# Redesigning a nanobody against FlaF

The target is the flagellar biosynthesis regulator FlaF from Elioraea.

Target sequence: MTLNHGFILSSPEAFASTAERLLAAGDDLVARSKAFGDQQALWGEVLAAIAASGDTLPSALRDDLLRLAALVLEDLEEVEPDLALHVTVNRAMRDGLGEG

Starting nanobody, numbered sequentially along the chain: QVQLVESGGGSVQAGGSLRLSCAASGQTRILYAMGWFRQAPGKEREGVAALRVSDGSTYYADSVKGRFTVSLDNAKNTVYLQMNSLKPEDTALYYCAAKVFGFGPVFRVSQYEYWGQGTQVTVSA

Modelled complex:
Amino acid sequence: MTLNHGFILSSPEAFASTAERLLAAGDDLVARSKAFGDQQALWGEVLAAIAASGDTLPSALRDDLLRLAALVLEDLEEVEPDLALHVTVNRAMRDGLGEG
Amino acid sequence: QVQLVESGGGSVQAGGSLRLSCAASGQTRILYAMGWFRQAPGKEREGVAALRVSDGSTYYADSVKGRFTVSLDNAKNTVYLQMNSLKPEDTALYYCAAKVFGFGPVFRVSQYEYWGQGTQVTVSA
Repeated sequence: MTLNHGFILSSPEAFASTAERLLAAGDDLVARSKAFGDQQALWGEVLAAIAASGDTLPSALRDDLLRLAALVLEDLEEVEPDLALHVTVNRAMRDGLGEG
Repeated sequence: QVQLVESGGGSVQAGGSLRLSCAASGQTRILYAMGWFRQAPGKEREGVAALRVSDGSTYYADSVKGRFTVSLDNAKNTVYLQMNSLKPEDTALYYCAAKVFGFGPVFRVSQYEYWGQGTQVTVSA
């Protein structure tokens, strides 16, 4: 993990599991609300990790993470968040971070 | 979802030129990079050229450097591959591809989330 923070190194699995909970919630309003809350918390932690990393994070990775976090967090402000966007972004994070 | 549609393939004599286009539609704001891969019969799919959407940085396989140019029209969400000085060994099915997360090798096939149907390029001696 380029951030050297534990929750980021554990995050490939956290990104995948959050995507799976979003998919599993379906029309269950309680499960759906909780899963989107988890998504907001996860991506808030990504922003916090970037801020804490200072200049130790490669700029291409920092920019990519900022871009994805903005897309996710802005969409969570919508009346109907786009499930496909969140699942796709989280799976890409799992795959990209897991290979690194 | 992102959809990728290639066009511009065809047949040309060695030394000729072709220009491929790849129009992206849908959730294109999530894309880190767009690029081109190719696959000749009996061979594995290989990276050809890619472009990072945020700043226009370009990447090329050694075999095509100086002959191929990748570019982006931001207004149309369309990536182009200008192929000059074509050789018979450039004959392949060319795929447009797009990736969401940019960490790792630029031409790692497994990191590309979206793929077009492919467009054939045939270069005769």

All structures and binding effects here are computed predictions, not measurements.

## Step 1: Leu31Val and Tyr114Gly

Given Leu31Val in CDR1 and Tyr114Gly in CDR3, binding is expected to improve. Position 31 only grazes target Arg67 either way. Removing the tyrosine ends its packing against target Thr88, which the binder's Gln1 and Gln27 now reach. That rearrangement may help, but neither change can be credited alone. This variant becomes the template.

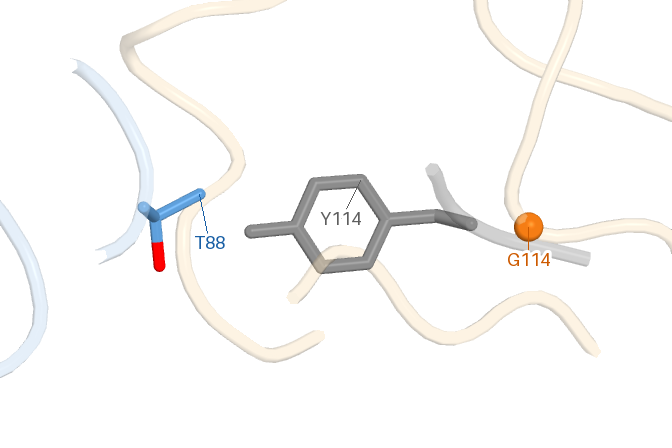
Tyr114Gly beside target Thr88, with the old side chain gray, the new orange and target residues blue. In every panel, a dashed line is a polar contact in that particular model; a bond that most other predictions lack is treated as absent in the text.

## Step 2: Arg52Tyr and Gly114Tyr

With Arg52Tyr and Gly114Tyr, predicted affinity is severely compromised. In the template, neither CDR2's Arg52 nor Gly114 holds a steady contact with FlaF. The variant cannot be placed reliably, so the contacts offer no explanation. The template stays.

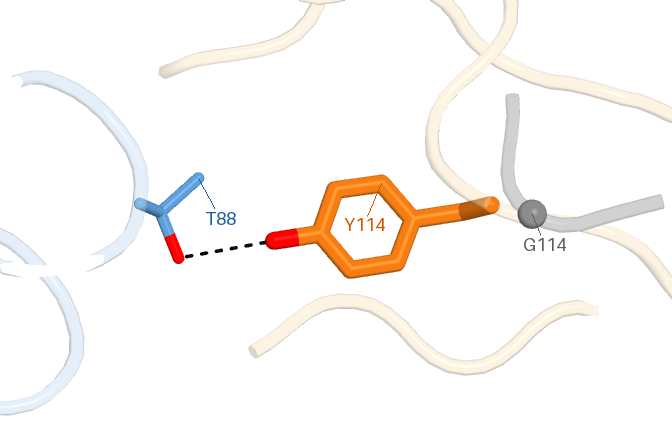
Gly114Tyr beside target Thr88.

## Step 3: Val31Leu and Arg52Tyr

Val31Leu with Arg52Tyr sends predicted binding downward. Position 31 still skims target Arg67, position 52 remains unengaged, and the binder's Ile30 even gains packing on target Val89. These contacts do not explain the loss, though Tyr52, shared with step 2, is a suspect. Neither change is kept.

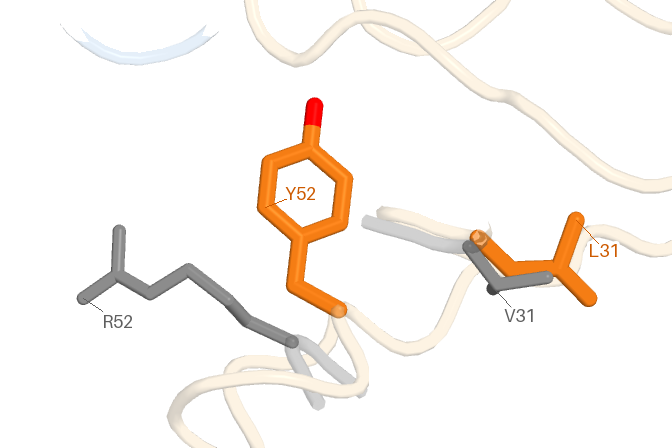
Val31Leu and Arg52Tyr, with no target residue near enough to draw.

## Step 4: Gln111Asn and Gly114Tyr

Once Gln111Asn and Gly114Tyr are made in CDR3, the modelled interaction is greatly strengthened. Gln111 has no steady partner in the template, whereas the shorter asparagine brushes target Asp95, Gly96 and Glu99. The restored tyrosine both packs against and hydrogen-bonds to target Thr88, whose methyl and hydroxyl suit a ring with a polar tip. Tyr114 also features in step 2, so its value probably depends on context. Both changes enter the template.

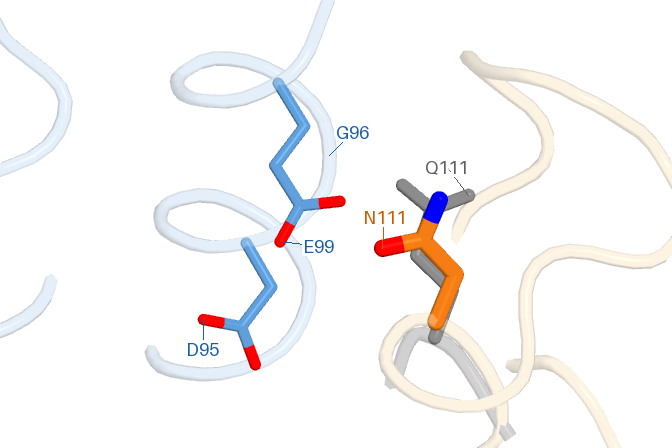
Gln111Asn near target Asp95, Gly96 and Glu99, with the old binder laid onto the new pose.

## Step 5: Arg108Phe and Ser110Asp

The Arg108Phe, Ser110Asp variant is predicted to have much lower affinity. In the template's CDR3, Arg108 holds target Glu99 through a salt bridge, packing and a hydrogen bond to its backbone, while Ser110 lies near target Asp95 and Glu99. No dependable pose emerges, plausibly because this acidic patch loses a positive partner and meets a negative one. The template stands.

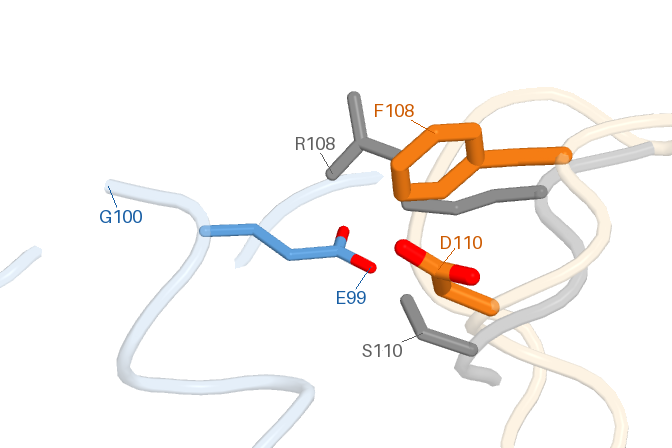
Arg108Phe and Ser110Asp with target Glu99 and Gly100.

## Step 6: Phe101Asn and Arg108His

With Phe101Asn and Arg108His, the computed interaction suffers badly. CDR3's Phe101 lies among helical target residues including Leu61, Leu65, Leu68, Ala92, Met93 and Leu97. A small amide is a poor match for that hydrophobic surface, and the mostly neutral histidine is unlikely to keep the salt bridge to target Glu99. Either could explain why the variant finds no convincing placement. Both are dropped.

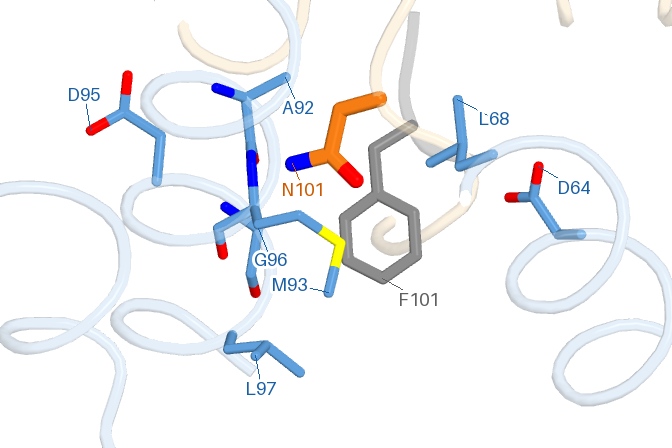
Phe101Asn laid onto the earlier pose, among target residues including Leu68, Ala92, Met93 and Leu97.

## Step 7: Gln27Asn and Phe103His

Given Gln27Asn and Phe103His, binding is expected to be greatly diminished. In CDR1, Asn27 retains contacts with target Asp82 and Leu85 and adds a hydrogen bond to Thr88. In CDR3, Phe103's packing on target Met1, Leu61, Leu97 and Gly100 gives way to a glancing contact with Asp64, and the pose shifts. Histidine is probably too polar here. The template is unchanged.

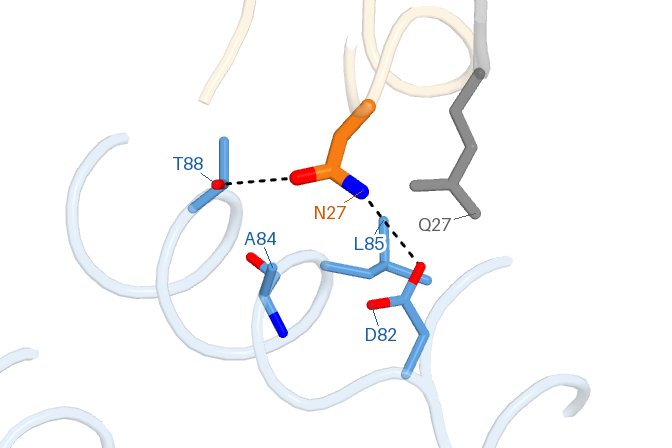
Gln27Asn with target Asp82, Ala84, Leu85 and Thr88.

## Step 8: Gly102Asp and Arg108Lys

For Gly102Asp with Arg108Lys, predicted affinity is heavily compromised. The template's Gly102 backbone hydrogen-bonds to target Asp64, so aspartate would bring like charges together. Lysine keeps the charge facing target Glu99 but lacks arginine's broad hydrogen-bonding group. Without a trustworthy pose, both explanations remain inferences. The pair is discarded.

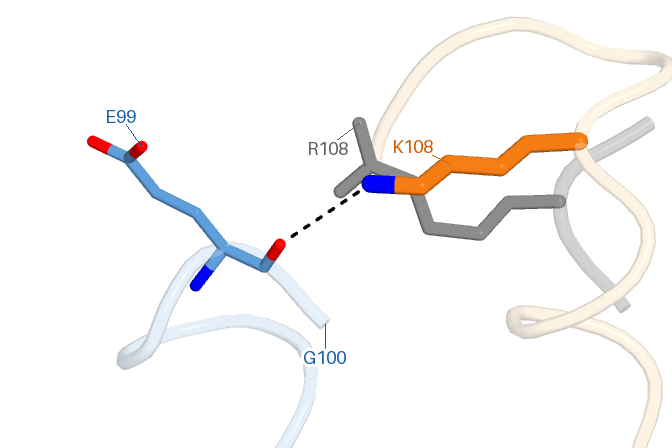
Arg108Lys with target Glu99 and Gly100.

## Step 9: Phe103Leu and Glu113Ser

Phe103Leu with Glu113Ser moves predicted binding upward. Leucine keeps position 103 hydrophobic, resting against target Leu61, Gly96 and Leu97. Serine gives up most of Glu113's packing on target Thr88 and Ala92, but removes a negative charge near target Asp95. That relief may outweigh the hydrogen bonds lost by the binder's Gln27 and Tyr114. Both changes are carried forward.

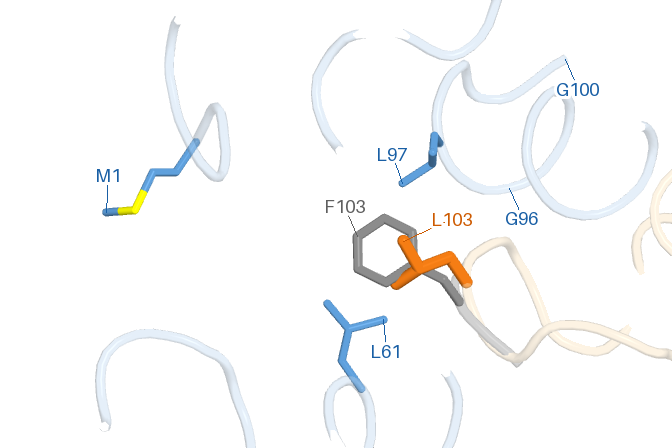
Phe103Leu with target Met1, Leu61, Gly96, Leu97 and Gly100.

## Step 10: Ile30Leu and Pro105Thr

Once Ile30Leu and Pro105Thr are made, the modelled interaction is strengthened. In CDR1, Leu30 keeps the backbone hydrogen bond to target Arg67 and the packing on Leu71, but leaves Leu85 and Val89. In CDR3, an unengaged proline becomes a threonine that hydrogen-bonds to target Glu99 through backbone and side chain, and the binder's Asn111 joins in. This network is the likelier source of the gain. The template takes both changes.

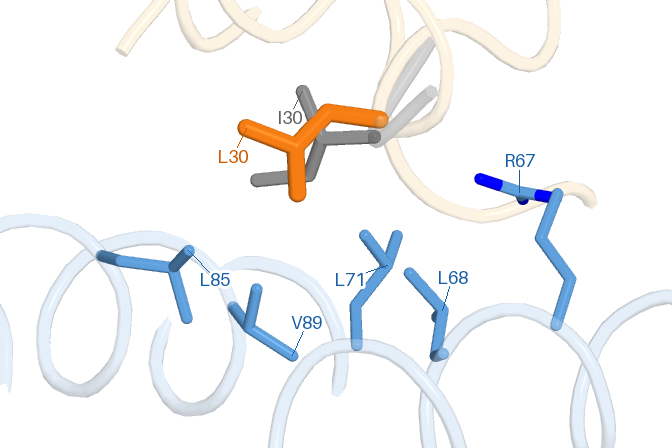
Ile30Leu with target Arg67, Leu68, Leu71, Leu85 and Val89.

## Step 11: Leu30Phe and Phe101Gly

Leu30Phe with Phe101Gly is predicted to lower affinity sharply. Glycine removes the ring lying between FlaF's helices, while position 30 gains bulk beside target Leu71. No reliable complex results. Losing Phe101 is a plausible cause, as in step 6, but Phe30 may contribute. The template is retained.

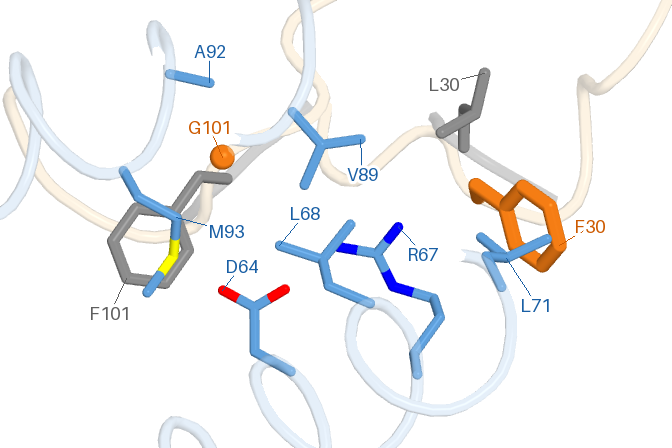
Phe101Gly and Leu30Phe laid onto the earlier pose, near target Leu68, Leu71, Ala92 and Met93.

## Step 12: Gly104Asn and Asn111Lys

With Gly104Asn and Asn111Lys, the computed interaction suffers greatly. Where CDR3's Gly104 only skims FlaF, asparagine hydrogen-bonds to the backbone of target Gly96. Lys111 engages target Asp95 in place of Glu99, and the binder's Arg108 stops packing on that glutamate. The new contacts apparently cannot replace those lost around it. Neither change is adopted.

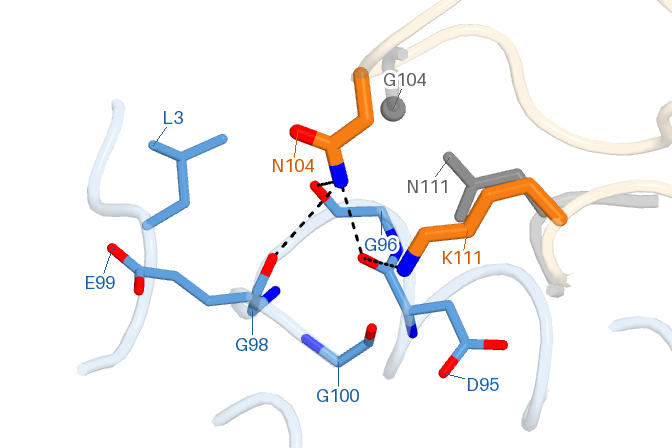
Asn111Lys and Gly104Asn near target Asp95, Gly96 and Glu99.

## Step 13: Leu30Val and Asn111Tyr

Given Leu30Val and Asn111Tyr, binding is expected to diminish. Valine preserves the contacts with target Arg67 and Leu71. Tyrosine still hydrogen-bonds to target Glu99 and adds packing there and on Asp95, but the binder's Thr105 loses its bonds to that glutamate and Arg108 its packing. The ring may be crowding its neighbours. The template stays.

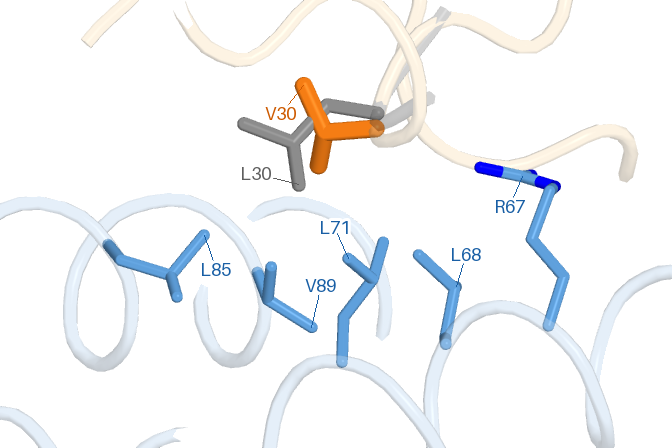
Leu30Val with target Arg67, Leu68, Leu71, Leu85 and Val89.

## Step 14: Val31Arg and Tyr114Thr

For Val31Arg with Tyr114Thr, predicted affinity is badly compromised. Neither new residue has a steady partner, so the light contact with target Arg67 and the packing on Thr88 disappear. The binder shifts: its Arg52 gains a salt bridge to target Asp64, but its Arg29 loses one to target Glu74, and its Leu30 releases target Arg67. CDR1 appears to be unseated, and both changes are dropped.

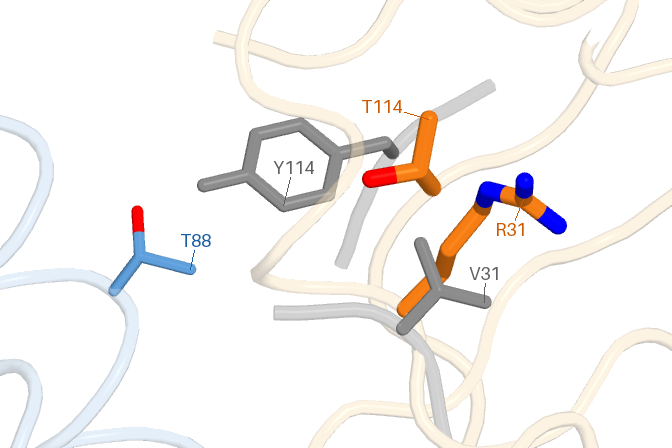
Tyr114Thr and Val31Arg with target Thr88.

## Step 15: Leu30Phe and Val31Leu

Leu30Phe with Val31Leu sends predicted binding steeply downward. Phe30 reaches beyond target Leu71 to Leu85 and Val89, while position 31 still grazes target Arg67. However, the binder's Arg29 loses its backbone bond to that arginine, and its Leu103 leaves target Leu61. Extra bulk in CDR1 may disturb the seating of both loops. The template stands.

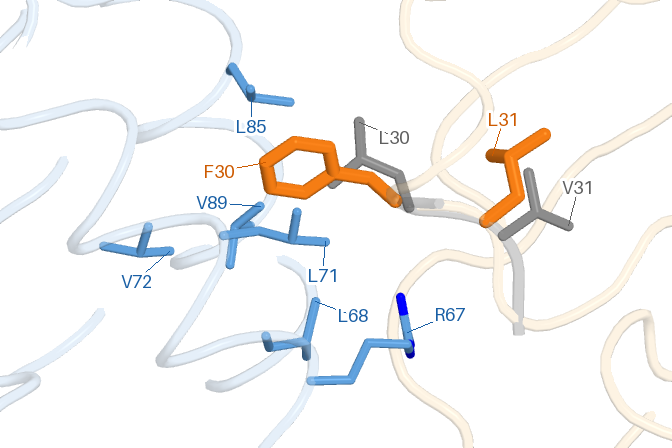
Leu30Phe and Val31Leu near target Arg67, Leu71, Leu85 and Val89.

## Step 16: Val100Leu and Ser113Leu

Once Val100Leu and Ser113Leu are made in CDR3, the modelled interaction is severely undermined. Position 100 keeps its backbone bond to target Arg67 but packs on Leu71 instead of Ala92. Position 113 moves from brushing target Thr88 and Ala92 to lying against Ala84 and Leu85. The pose shifts, suggesting that the larger side chains do not fit the earlier arrangement. Neither is kept.

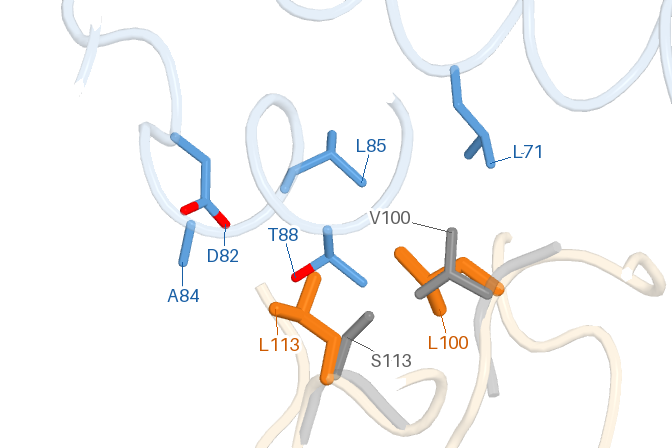
Val100Leu and Ser113Leu near target Leu71, Ala84 and Leu85, with the old binder laid onto the new pose.

## Step 17: Gln27Tyr and Leu30Asp

The Gln27Tyr, Leu30Asp variant is predicted to have far lower affinity. The template's Gln27 only skirts target Asp82 and Leu85, whereas its Leu30 packs on target Leu71. A carboxylate against that hydrophobic surface seems the likelier problem, though the variant's placement is too uncertain to tell. The pair is discarded.

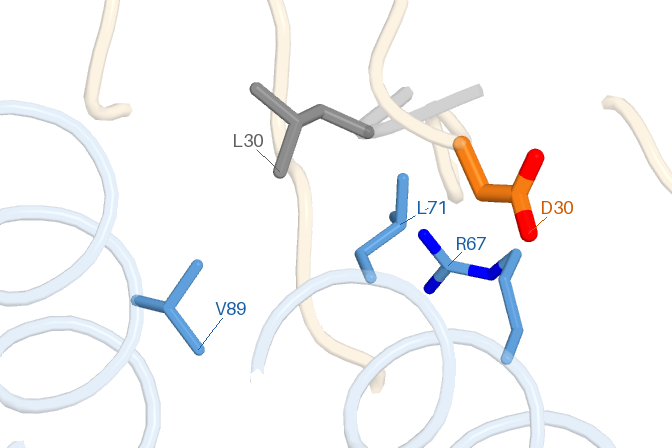
Leu30Asp laid onto the earlier pose, with target Arg67, Leu71 and Val89.

## Step 18: Tyr32Leu and Gly104Arg

With Tyr32Leu and Gly104Arg, the computed interaction suffers heavily. CDR1's position 32 still packs on target Asp64, and Arg104 gains a backbone bond to target Glu99 but no salt bridge. The binder's Arg52 pairs with target Asp64, yet its Gly102 and Thr105 lose hydrogen bonding. Together with step 12, this suggests that Gly104 supports the loop's shape. The template is unchanged.

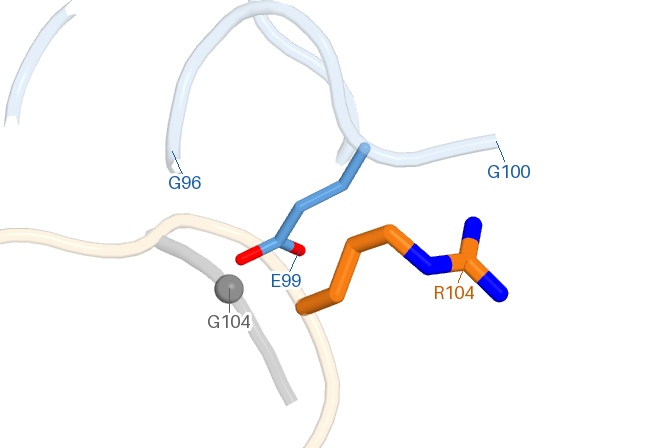
Gly104Arg with target Gly96, Glu99 and Gly100.

## Step 19: Leu103Trp and Thr105Asn

Given Leu103Trp and Thr105Asn, weaker binding is expected. Tryptophan retains packing on target Leu61 but not Gly96, and asparagine keeps only the backbone bond to target Glu99. Either loss could account for the decline, and neither change is carried forward.

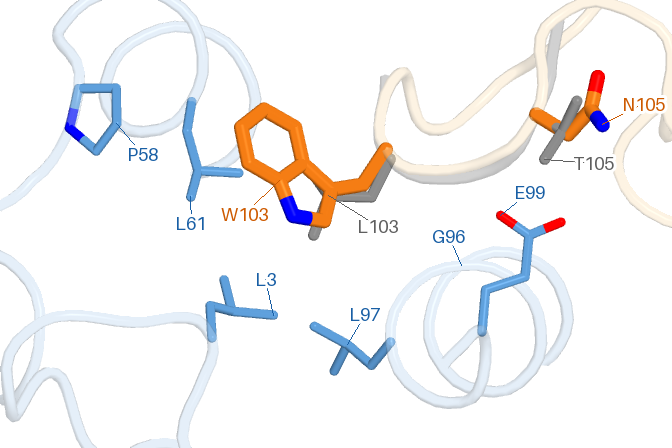
Leu103Trp and Thr105Asn near target Leu61, Gly96, Leu97 and Glu99.

## The final design and what FlaF wants

The best design is the template from step 10, predicted to bind far better than the start, with a confidently modelled interface. It carries Ile30Leu, Leu31Val, Phe103Leu, Pro105Thr, Gln111Asn and Glu113Ser.

Final sequence: QVQLVESGGGSVQAGGSLRLSCAASGQTRLVYAMGWFRQAPGKEREGVAALRVSDGSTYYADSVKGRFTVSLDNAKNTVYLQMNSLKPEDTALYYCAAKVFGLGTVFRVSNYSYWGQGTQVTVSA

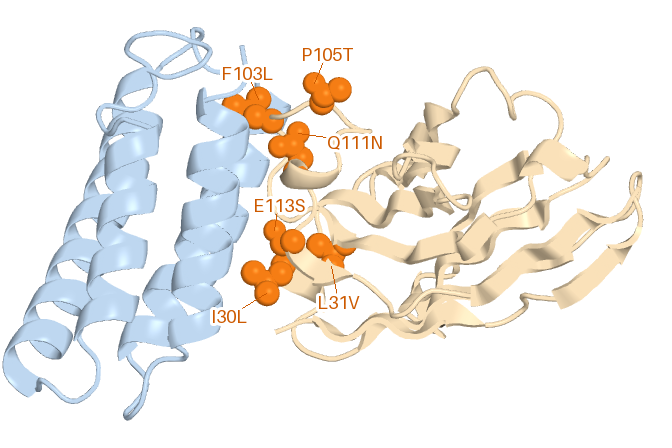
The final complex, with FlaF pale blue, the binder pale orange and side chains that differ from the start as orange spheres.

Because the changes come in pairs, preferences at single positions are inferences. The predictions favor a hydrophobic centre, with the binder's Phe101 between FlaF's helices, flanked by Val100 and Leu103, and with glycines at 102 and 104. Around target Glu99 they favor a positive Arg108 and compact hydrogen-bond donors, Thr105 and Asn111. Elsewhere in CDR3, they favor a small neutral residue at 113 and tyrosine at 114 against target Thr88.

In CDR1, the favored arrangement has Arg29 pairing with target Glu74, Leu30 against target Leu71, both backbones bonded to target Arg67, and a modest valine at 31. The predictions disfavor acidic side chains facing target Asp64, Asp95 or Glu99, polar replacements at binder positions 30, 101 and 103, and added bulk at 30, 100, 104 or 111, even when it brings new contacts.